Substitutions in an antibody Fv modelled against TsaE

The target is tRNA threonylcarbamoyladenosine biosynthesis protein TsaE from the Microgenomates group.

Target sequence: MEKVTREFTSKSAEETKSFAKNLAKKIKAGEIVALYGSLGAGKTTFVQGLVAGLGYEGRVFSPTFIFVRPYKLANSKHPPARLRQANRAGKTGNRKQKGKIKTLYHIDLYRVEKETDLKTLGIEEFLADKDAASVIEWPEKIDKILPKETIKIKIEIIGENERRIKVDE

Starting Fv, numbered sequentially along its heavy (H:) and light (L:) chains, with target residues left unprefixed: VH: QVQLQESGPGLVEPSGTLSLTCAVSGGSSISDYMWTWVRQTPGTGLEWIGEINGDDQTLYNPSLKSRVTISVDKSKNQFSLKLSSVIAADTAAYYCAREALMGNGLAYWGQGTLVTVSS VL: DIQMTQSPSSLSASVGDRVSITCRASQNVSRFLNWYQQKPGKAPKLLINAAKKLQSGVPSRVSGSGSGTDFTLTISSLQSEDFATYYCQQRFDDPWTFGQGTKVEIK

This is the structural model for those sequences.
Amino acid sequence: MEKVTREFTSKSAEETKSFAKNLAKKIKAGEIVALYGSLGAGKTTFVQGLVAGLGYEGRVFSPTFIFVRPYKLANSKHPPARLRQANRAGKTGNRKQKGKIKTLYHIDLYRVEKETDLKTLGIEEFLADKDAASVIEWPEKIDKILPKETIKIKIEIIGENERRIKVDE
Amino acid sequence: QVQLQESGPGLVEPSGTLSLTCAVSGGSSISDYMWTWVRQTPGTGLEWIGEINGDDQTLYNPSLKSRVTISVDKSKNQFSLKLSSVIAADTAAYYCAREALMGNGLAYWGQGTLVTVSS
Amino acid sequence: DIQMTQSPSSLSASVGDRVSITCRASQNVSRFLNWYQQKPGKAPKLLINAAKKLQSGVPSRVSGSGSGTDFTLTISSLQSEDFATYYCQQRFDDPWTFGQGTKVEIK
Repeated sequence: MEKVTREFTSKSAEETKSFAKNLAKKIKAGEIVALYGSLGAGKTTFVQGLVAGLGYEGRVFSPTFIFVRPYKLANSKHPPARLRQANRAGKTGNRKQKGKIKTLYHIDLYRVEKETDLKTLGIEEFLADKDAASVIEWPEKIDKILPKETIKIKIEIIGENERRIKVDE
Repeated sequence: QVQLQESGPGLVEPSGTLSLTCAVSGGSSISDYMWTWVRQTPGTGLEWIGEINGDDQTLYNPSLKSRVTISVDKSKNQFSLKLSSVIAADTAAYYCAREALMGNGLAYWGQGTLVTVSS
Repeated sequence: DIQMTQSPSSLSASVGDRVSITCRASQNVSRFLNWYQQKPGKAPKLLINAAKKLQSGVPSRVSGSGSGTDFTLTISSLQSEDFATYYCQQRFDDPWTFGQGTKVEIK
């Protein structure tokens, strides 16, 4: 598999969110996003953009203390009522909507200290969910079990308001 | 061990504001955890009101969102609940709680305080 | 909102009995389901999180099972301290809704 690296310089939290929102358009069901970066680099800000780009309209919290938070997507809170009323056939349409992400798992491994904690959390079960995508903060804790196809993103602090965002794959 | 204690007026007039404070003691810094308000009536059972973390990020039950404010006072290690424009249906036992580490659930609870909405 | 329906609403049992309480979610909640015990005049006590994980200090006669929409709390040999009301709660999609409760009474 060829490795493709993209780089973006963000000058604000809003630019970081916008970049993540655009990246969300390319994420498919079953895919895993690993976010690398130091404390304060903007990983949660990135997740806010990613979740919004996937159509979640609710509030995004860091799950540091609960490790995993699901976000229900697709027709979740406010489906377009006019679109639903106009579609009398009930057929979802063209391509059967295969690959649609139903859930985003927001995972934060900051507090994970031992590999035995990983089994207690059941993280492999979340990562194997074919109807979901995952975004992982502090993925260093699980490097051994990350699939090869994992989208790796590194956020580096390069100035007071500036971040370098590198996307591998 | 963390301890939570609710305080505030037990009687509130209709259309007034219900205001409660949860004091956190026993070694937990309010900045390090997620904190929750829950209420309970015999008729409606347990109802999640909302939650807040140490960065003032909140999530509210949509049924109460227009009337509820949850806030943190880091210097006092406390968090609070305000519910405006109260009605008789807001009469309940109010609990503050802390989320469990390692999973999702309310592992630590205050003893609860009854708030009555009555003229 | 995801509705949580418990069954039965109440039951009578004797010390030593095996009891089971079910909780059904109106939508798939994966394993994001908690169980609480509440005695009169007391706050709820978390027994189980993530459908199956016992909290510290909860006796091994208490267990949880299920995933998706159907969940069960089982007490394998009822003791006097187990007479209480039990609540399930989903934590998959906000608001975090509770079941209506199941009262376990001494026969």

Every structure and every effect on binding described here is a computed estimate, and none is a measurement.

What does H:M102->G + H:N104->R do to the starting design?

Prediction: A gain, and this variant becomes the current lead. In CDR-H3, H:M102 lies against target F67, D117 and L121. Glycine gives up those contacts and forms a backbone-to-backbone hydrogen bond with F65, perhaps because having no side chain lets the loop approach more closely. H:N104 only grazes I66 and V68, while the longer arginine reaches T120. Either substitution could be responsible.

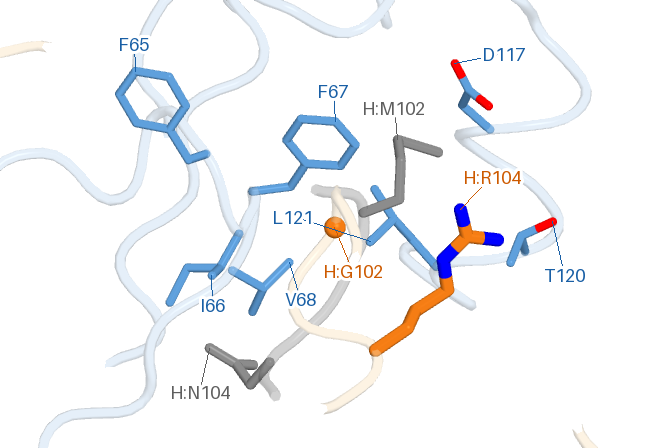
H:M102->G + H:N104->R near target F65, F67 and T120, with old side chains in gray, new ones in orange and target residues in blue. The close-ups each come from a single predicted structure, whose polar contacts are dashed; the text goes by what most predictions agree on, which may be fewer bonds.

How does the current lead respond to L:Q27->L + L:R31->H?

Prediction: With a loss. Both positions are in CDR-L1. Leucine still touches K72 but cannot keep the glutamine's hydrogen bond to it. L:R31 forms a salt bridge with E125, hydrogen-bonds to the L121 backbone and rests against F126. The shorter, mostly neutral histidine keeps only the F126 contact. L:D93 also parts from K72. The missing polar interactions are the likely cost, though it cannot be divided between the two sites.

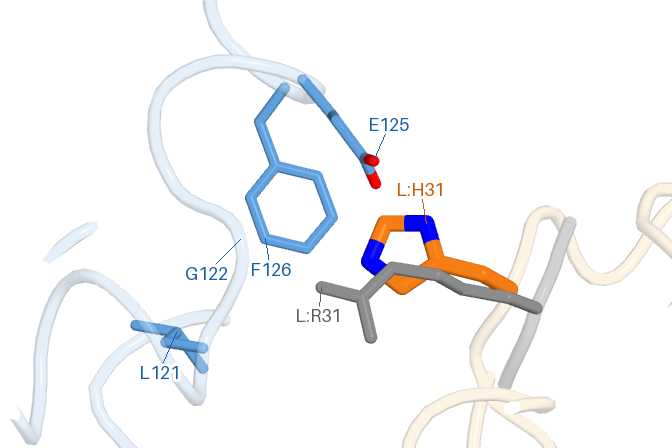
L:R31->H beside target L121, E125 and F126.

What about H:R104->N + L:R31->P?

Prediction: This also gives a loss. Returning H:104 to asparagine removes the T120 contact and leaves no consistent replacement. Proline at L:31 stays against F126 but offers neither a charge for E125 nor a donor for the L121 backbone. L:F32 picks up V68, while L:D93 leaves K72. Both variants lacking L:R31 fare worse, which suggests that it matters, although each carries another substitution.

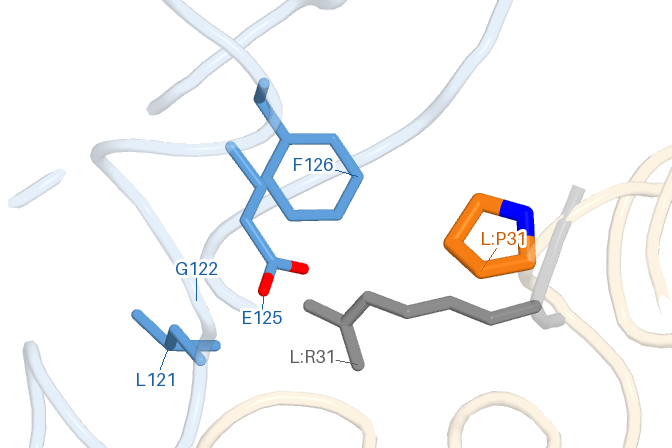
L:R31->P with target L121, E125 and F126.

What follows from H:D32->N + H:D55->E + H:E99->Y?

Prediction: A gain, so all three substitutions enter the current lead. H:32 in CDR-H1 brushes F65 and R111 both before and after. H:55 in CDR-H2 goes from a faint F65 contact to no lasting one. The clearest change is in CDR-H3, where H:E99 hardly reaches I66 and tyrosine settles against it. An aromatic ring plausibly suits that hydrophobic side chain better than a carboxylate does, but its contribution is not isolated.

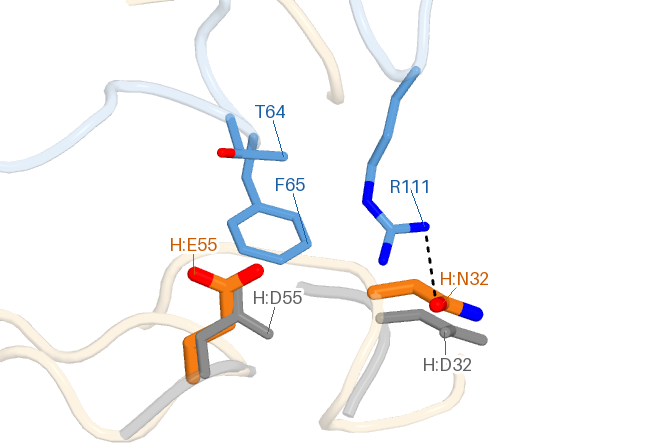
H:D32->N and H:D55->E near target T64, F65 and R111.

How does L:R91->N fare?

Prediction: The outcome is a loss. L:R91 in CDR-L3 sits near target R69, another positive charge. Asparagine removes that pairing and makes glancing contact with P70, while L:K53 comes to rest on T120. These contacts do not explain the result, but they show that relieving an apparent repulsion need not improve a design.

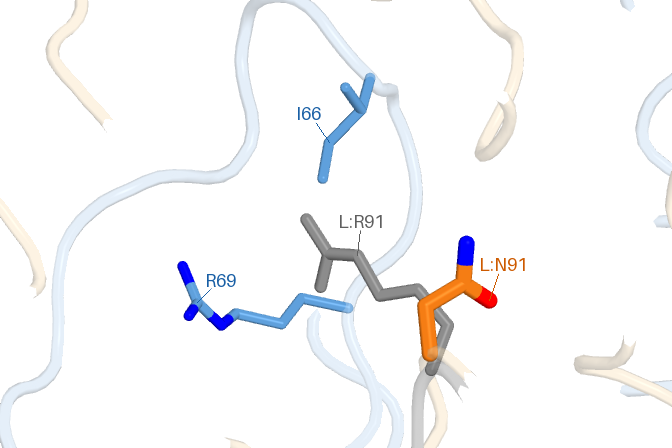
L:R91->N near target I66 and R69.

What is the effect of H:S29->V + H:R104->I?

Prediction: A loss. H:29 in CDR-H1 has no persistent target contact as either residue. In the current lead, H:R104 now lies along I66 and V68, whereas isoleucine only skims V68, possibly because its short, branched side chain lacks the reach. Nearby, H:N32 and H:Y33 meet F65 as H:N53 leaves it, and H:M34 meets F61. An indirect effect of H:V29 cannot be excluded.

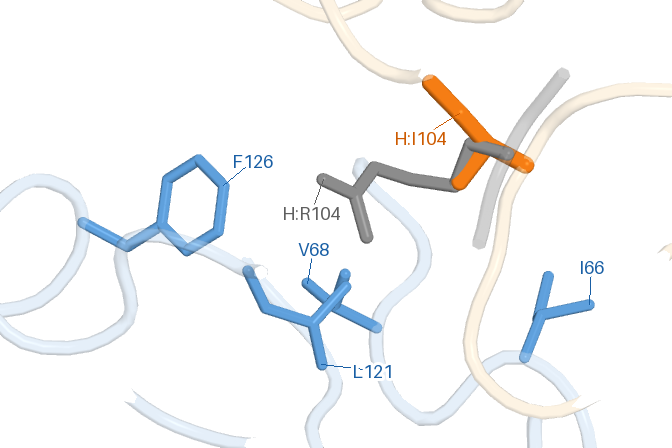
H:R104->I among target I66, V68, L121 and F126.

Does H:E55->T make a difference?

Prediction: Essentially none, and the current lead keeps its glutamate. Neither side chain engages the target consistently, which probably explains why this CDR-H2 position tolerates a change in both length and charge.

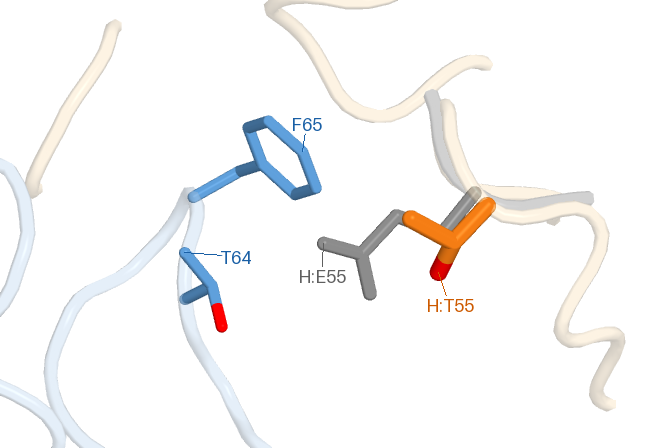
H:E55->T near target T64 and F65.

What happens with H:G102->Y?

Prediction: It brings a loss. Tyrosine contacts F67 and D117 and hydrogen-bonds to the latter, but the backbone hydrogen bond with F65 disappears. Neighbouring H:L101 also loses its hold on F65 and F67. Like the original methionine, tyrosine reaches toward D117 without making the backbone bond, so a bulky side chain here seems to keep the loop from seating closely.

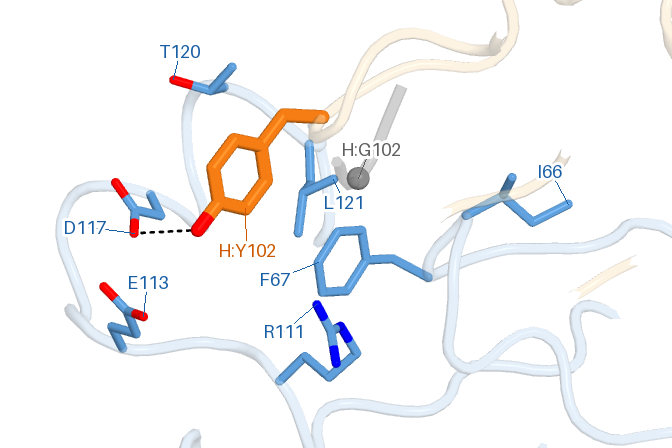
H:G102->Y with target F67, D117 and their neighbours.

Where does H:Q57->E leave the design?

Prediction: At a loss against the current lead. Both residues lie against F61 from CDR-H2, so the contacts give no clear reason. Glutamate is nearly the same shape as glutamine, and placing a charge against an aromatic ring may carry a desolvation cost.

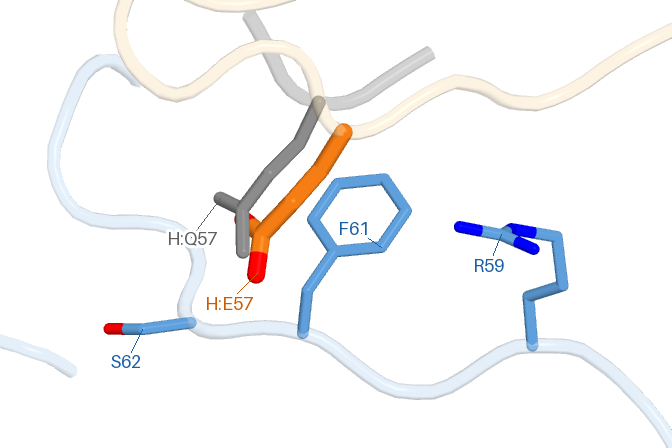
H:Q57->E beside target R59, F61 and S62.

And H:R104->Q?

Prediction: A gain, making this the current lead. Arginine rests along I66 and V68, whereas glutamine hydrogen-bonds to the backbone of V68, a strand residue. L:K53 also gains contact with T120. Glutamine appears to have the right length and polarity for this backbone site: asparagine is shorter, isoleucine has no polar group, and the longer arginine is not modelled making the bond.

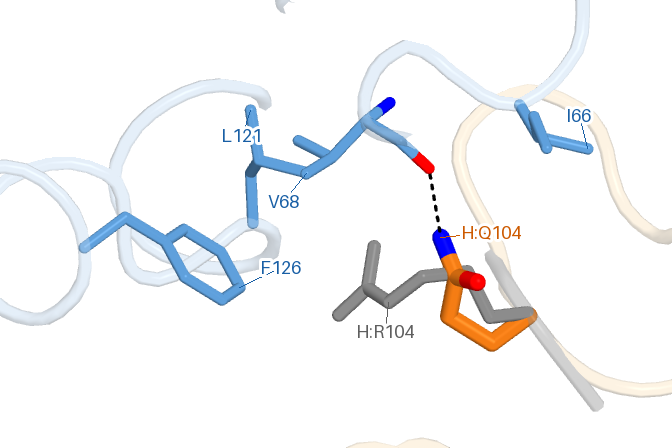
H:R104->Q with target I66, V68, L121 and F126.

What comes of H:S31->Y + H:T58->Q?

Prediction: No appreciable change, and neither substitution is kept. H:31 in CDR-H1 remains at the fringe of F65 despite the larger ring. H:T58 in CDR-H2 hydrogen-bonds to R59 through both its backbone and its side chain, and glutamine preserves only the backbone bond. The side-chain bond may be dispensable, unless the two substitutions offset each other.

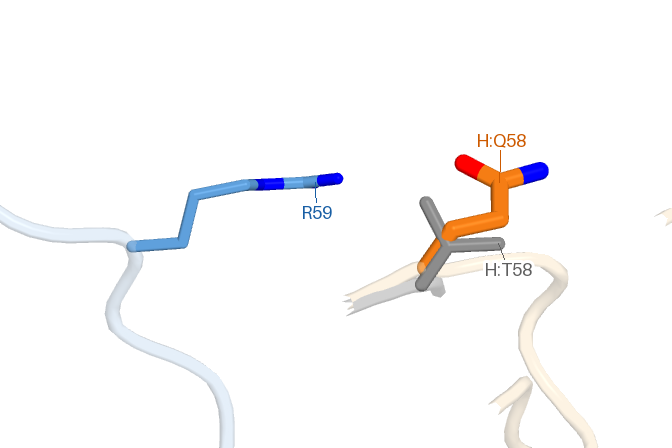
H:T58->Q next to target R59.

How does L:F32->L compare?

Prediction: It registers a loss. The phenylalanine in CDR-L1 spans a largely hydrophobic patch of V68, P70, Y105 and F126. Leucine retains P70 and F126 but lets go of V68 and Y105. L:D94 also loses its hydrogen bond to Y56, although H:Q104 gains one to the I66 backbone. The patch seems to need the breadth of a ring as well as a nonpolar surface.

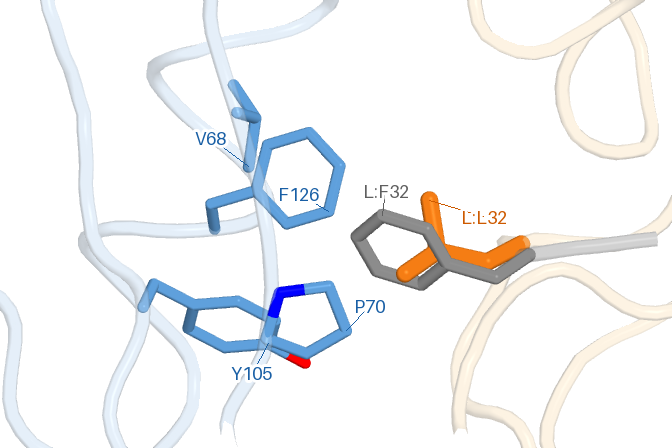
L:F32->L against target V68, P70, Y105 and F126.

What does H:L59->I + L:D93->L produce?

Prediction: A large loss. The direct partners stay the same, F61 for H:59 in CDR-H2 and K72 for L:93 in CDR-L3, but leucine lacks the negative charge that complements lysine. Elsewhere, the H:T58 side-chain bond to R59, the L:D94 bond to Y56 and the H:N53 contact with F65 all vanish. H:N32 and H:Y33 move onto F65, and H:Q104 bonds to the I66 backbone. The interface may have shifted unfavorably, and either substitution could be the cause.

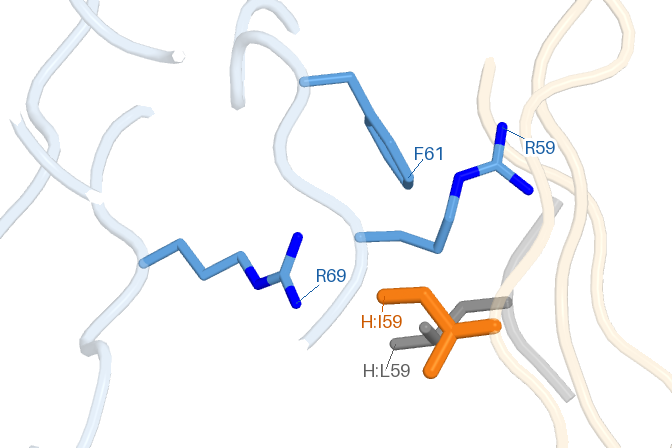
H:L59->I near target R59, F61 and R69.

What is the result of H:N53->I + L:K53->I + L:F92->L?

Prediction: The loss is again large. In CDR-H2, H:53 switches from F65 to F61, while L:53 in CDR-L2 stays on T120 but sheds its charge. L:F92 in CDR-L3 covers P70, K72 and T103, and the smaller leucine no longer reaches T103. H:N32 and H:Y33 again meet F65, and H:Q104 bonds to the I66 backbone. Reduced coverage and a rearranged CDR-H2 may both contribute, but no single substitution can be blamed.

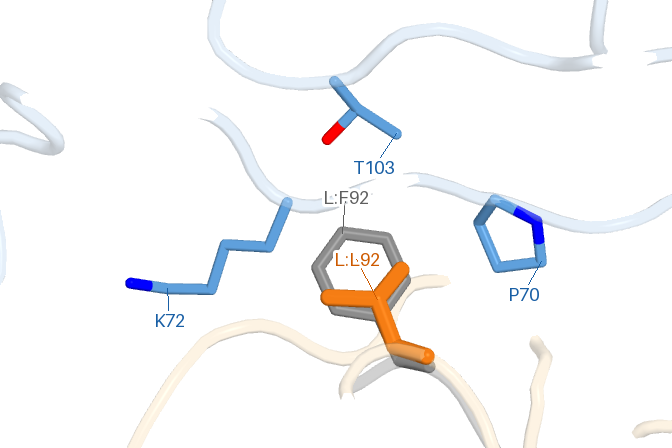
L:F92->L against target P70, K72 and T103.

The best design overall carries H:D32->N + H:D55->E + H:E99->Y + H:M102->G + H:N104->Q with an unchanged light chain. It shows a large predicted gain over the start, and its interface is modelled with confidence.

Final sequence: VH: QVQLQESGPGLVEPSGTLSLTCAVSGGSSISNYMWTWVRQTPGTGLEWIGEINGEDQTLYNPSLKSRVTISVDKSKNQFSLKLSSVIAADTAAYYCARYALGGQGLAYWGQGTLVTVSS VL: DIQMTQSPSSLSASVGDRVSITCRASQNVSRFLNWYQQKPGKAPKLLINAAKKLQSGVPSRVSGSGSGTDFTLTISSLQSEDFATYYCQQRFDDPWTFGQGTKVEIK

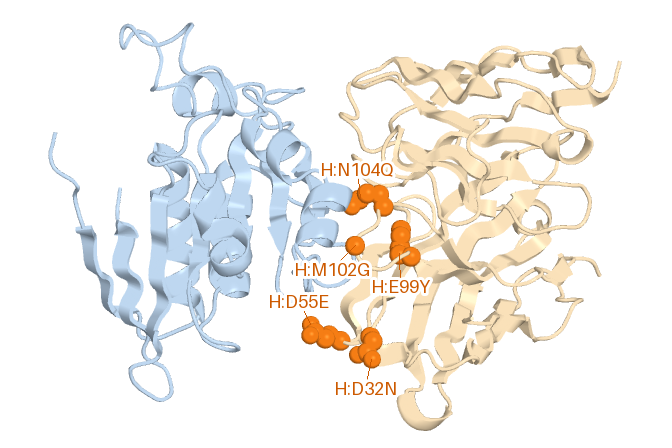
The whole final complex, with the target in pale blue, the binder in pale orange and side chains that differ from the start as orange spheres.

What does this target want from a binder?

The predictions favor a CDR-H3 that fits closely along target F65 to V68. Glycine at H:102 and glutamine at H:104 hydrogen-bond to the target backbone, while H:L101 covers F65 and F67, and H:Y99 joins H:M34 against I66. In CDR-H2, neutral H:Q57 and H:L59 meet F61, H:N53 meets F65, and H:T58 bonds to R59.

On the light chain, they favor aromatic rings at L:32 and L:92 around P70, with positive L:R31 and L:K52 paired to E125. Polar residues complete the edge: L:Q27 and L:D93 at K72, L:S30 at Y105 and L:D94 at Y56. The evidence is firmest for H:Q57, H:G102, H:Q104, L:F32 and L:R91, each compared with an alternative on its own, while H:55 appears tolerant.

The predictions argue against bulk at H:102, a negative charge at H:57, leucine in place of the L:32 ring and asparagine in place of L:R91. Less directly, they also discourage trading polar interface residues for hydrophobic ones that merely touch the same partner.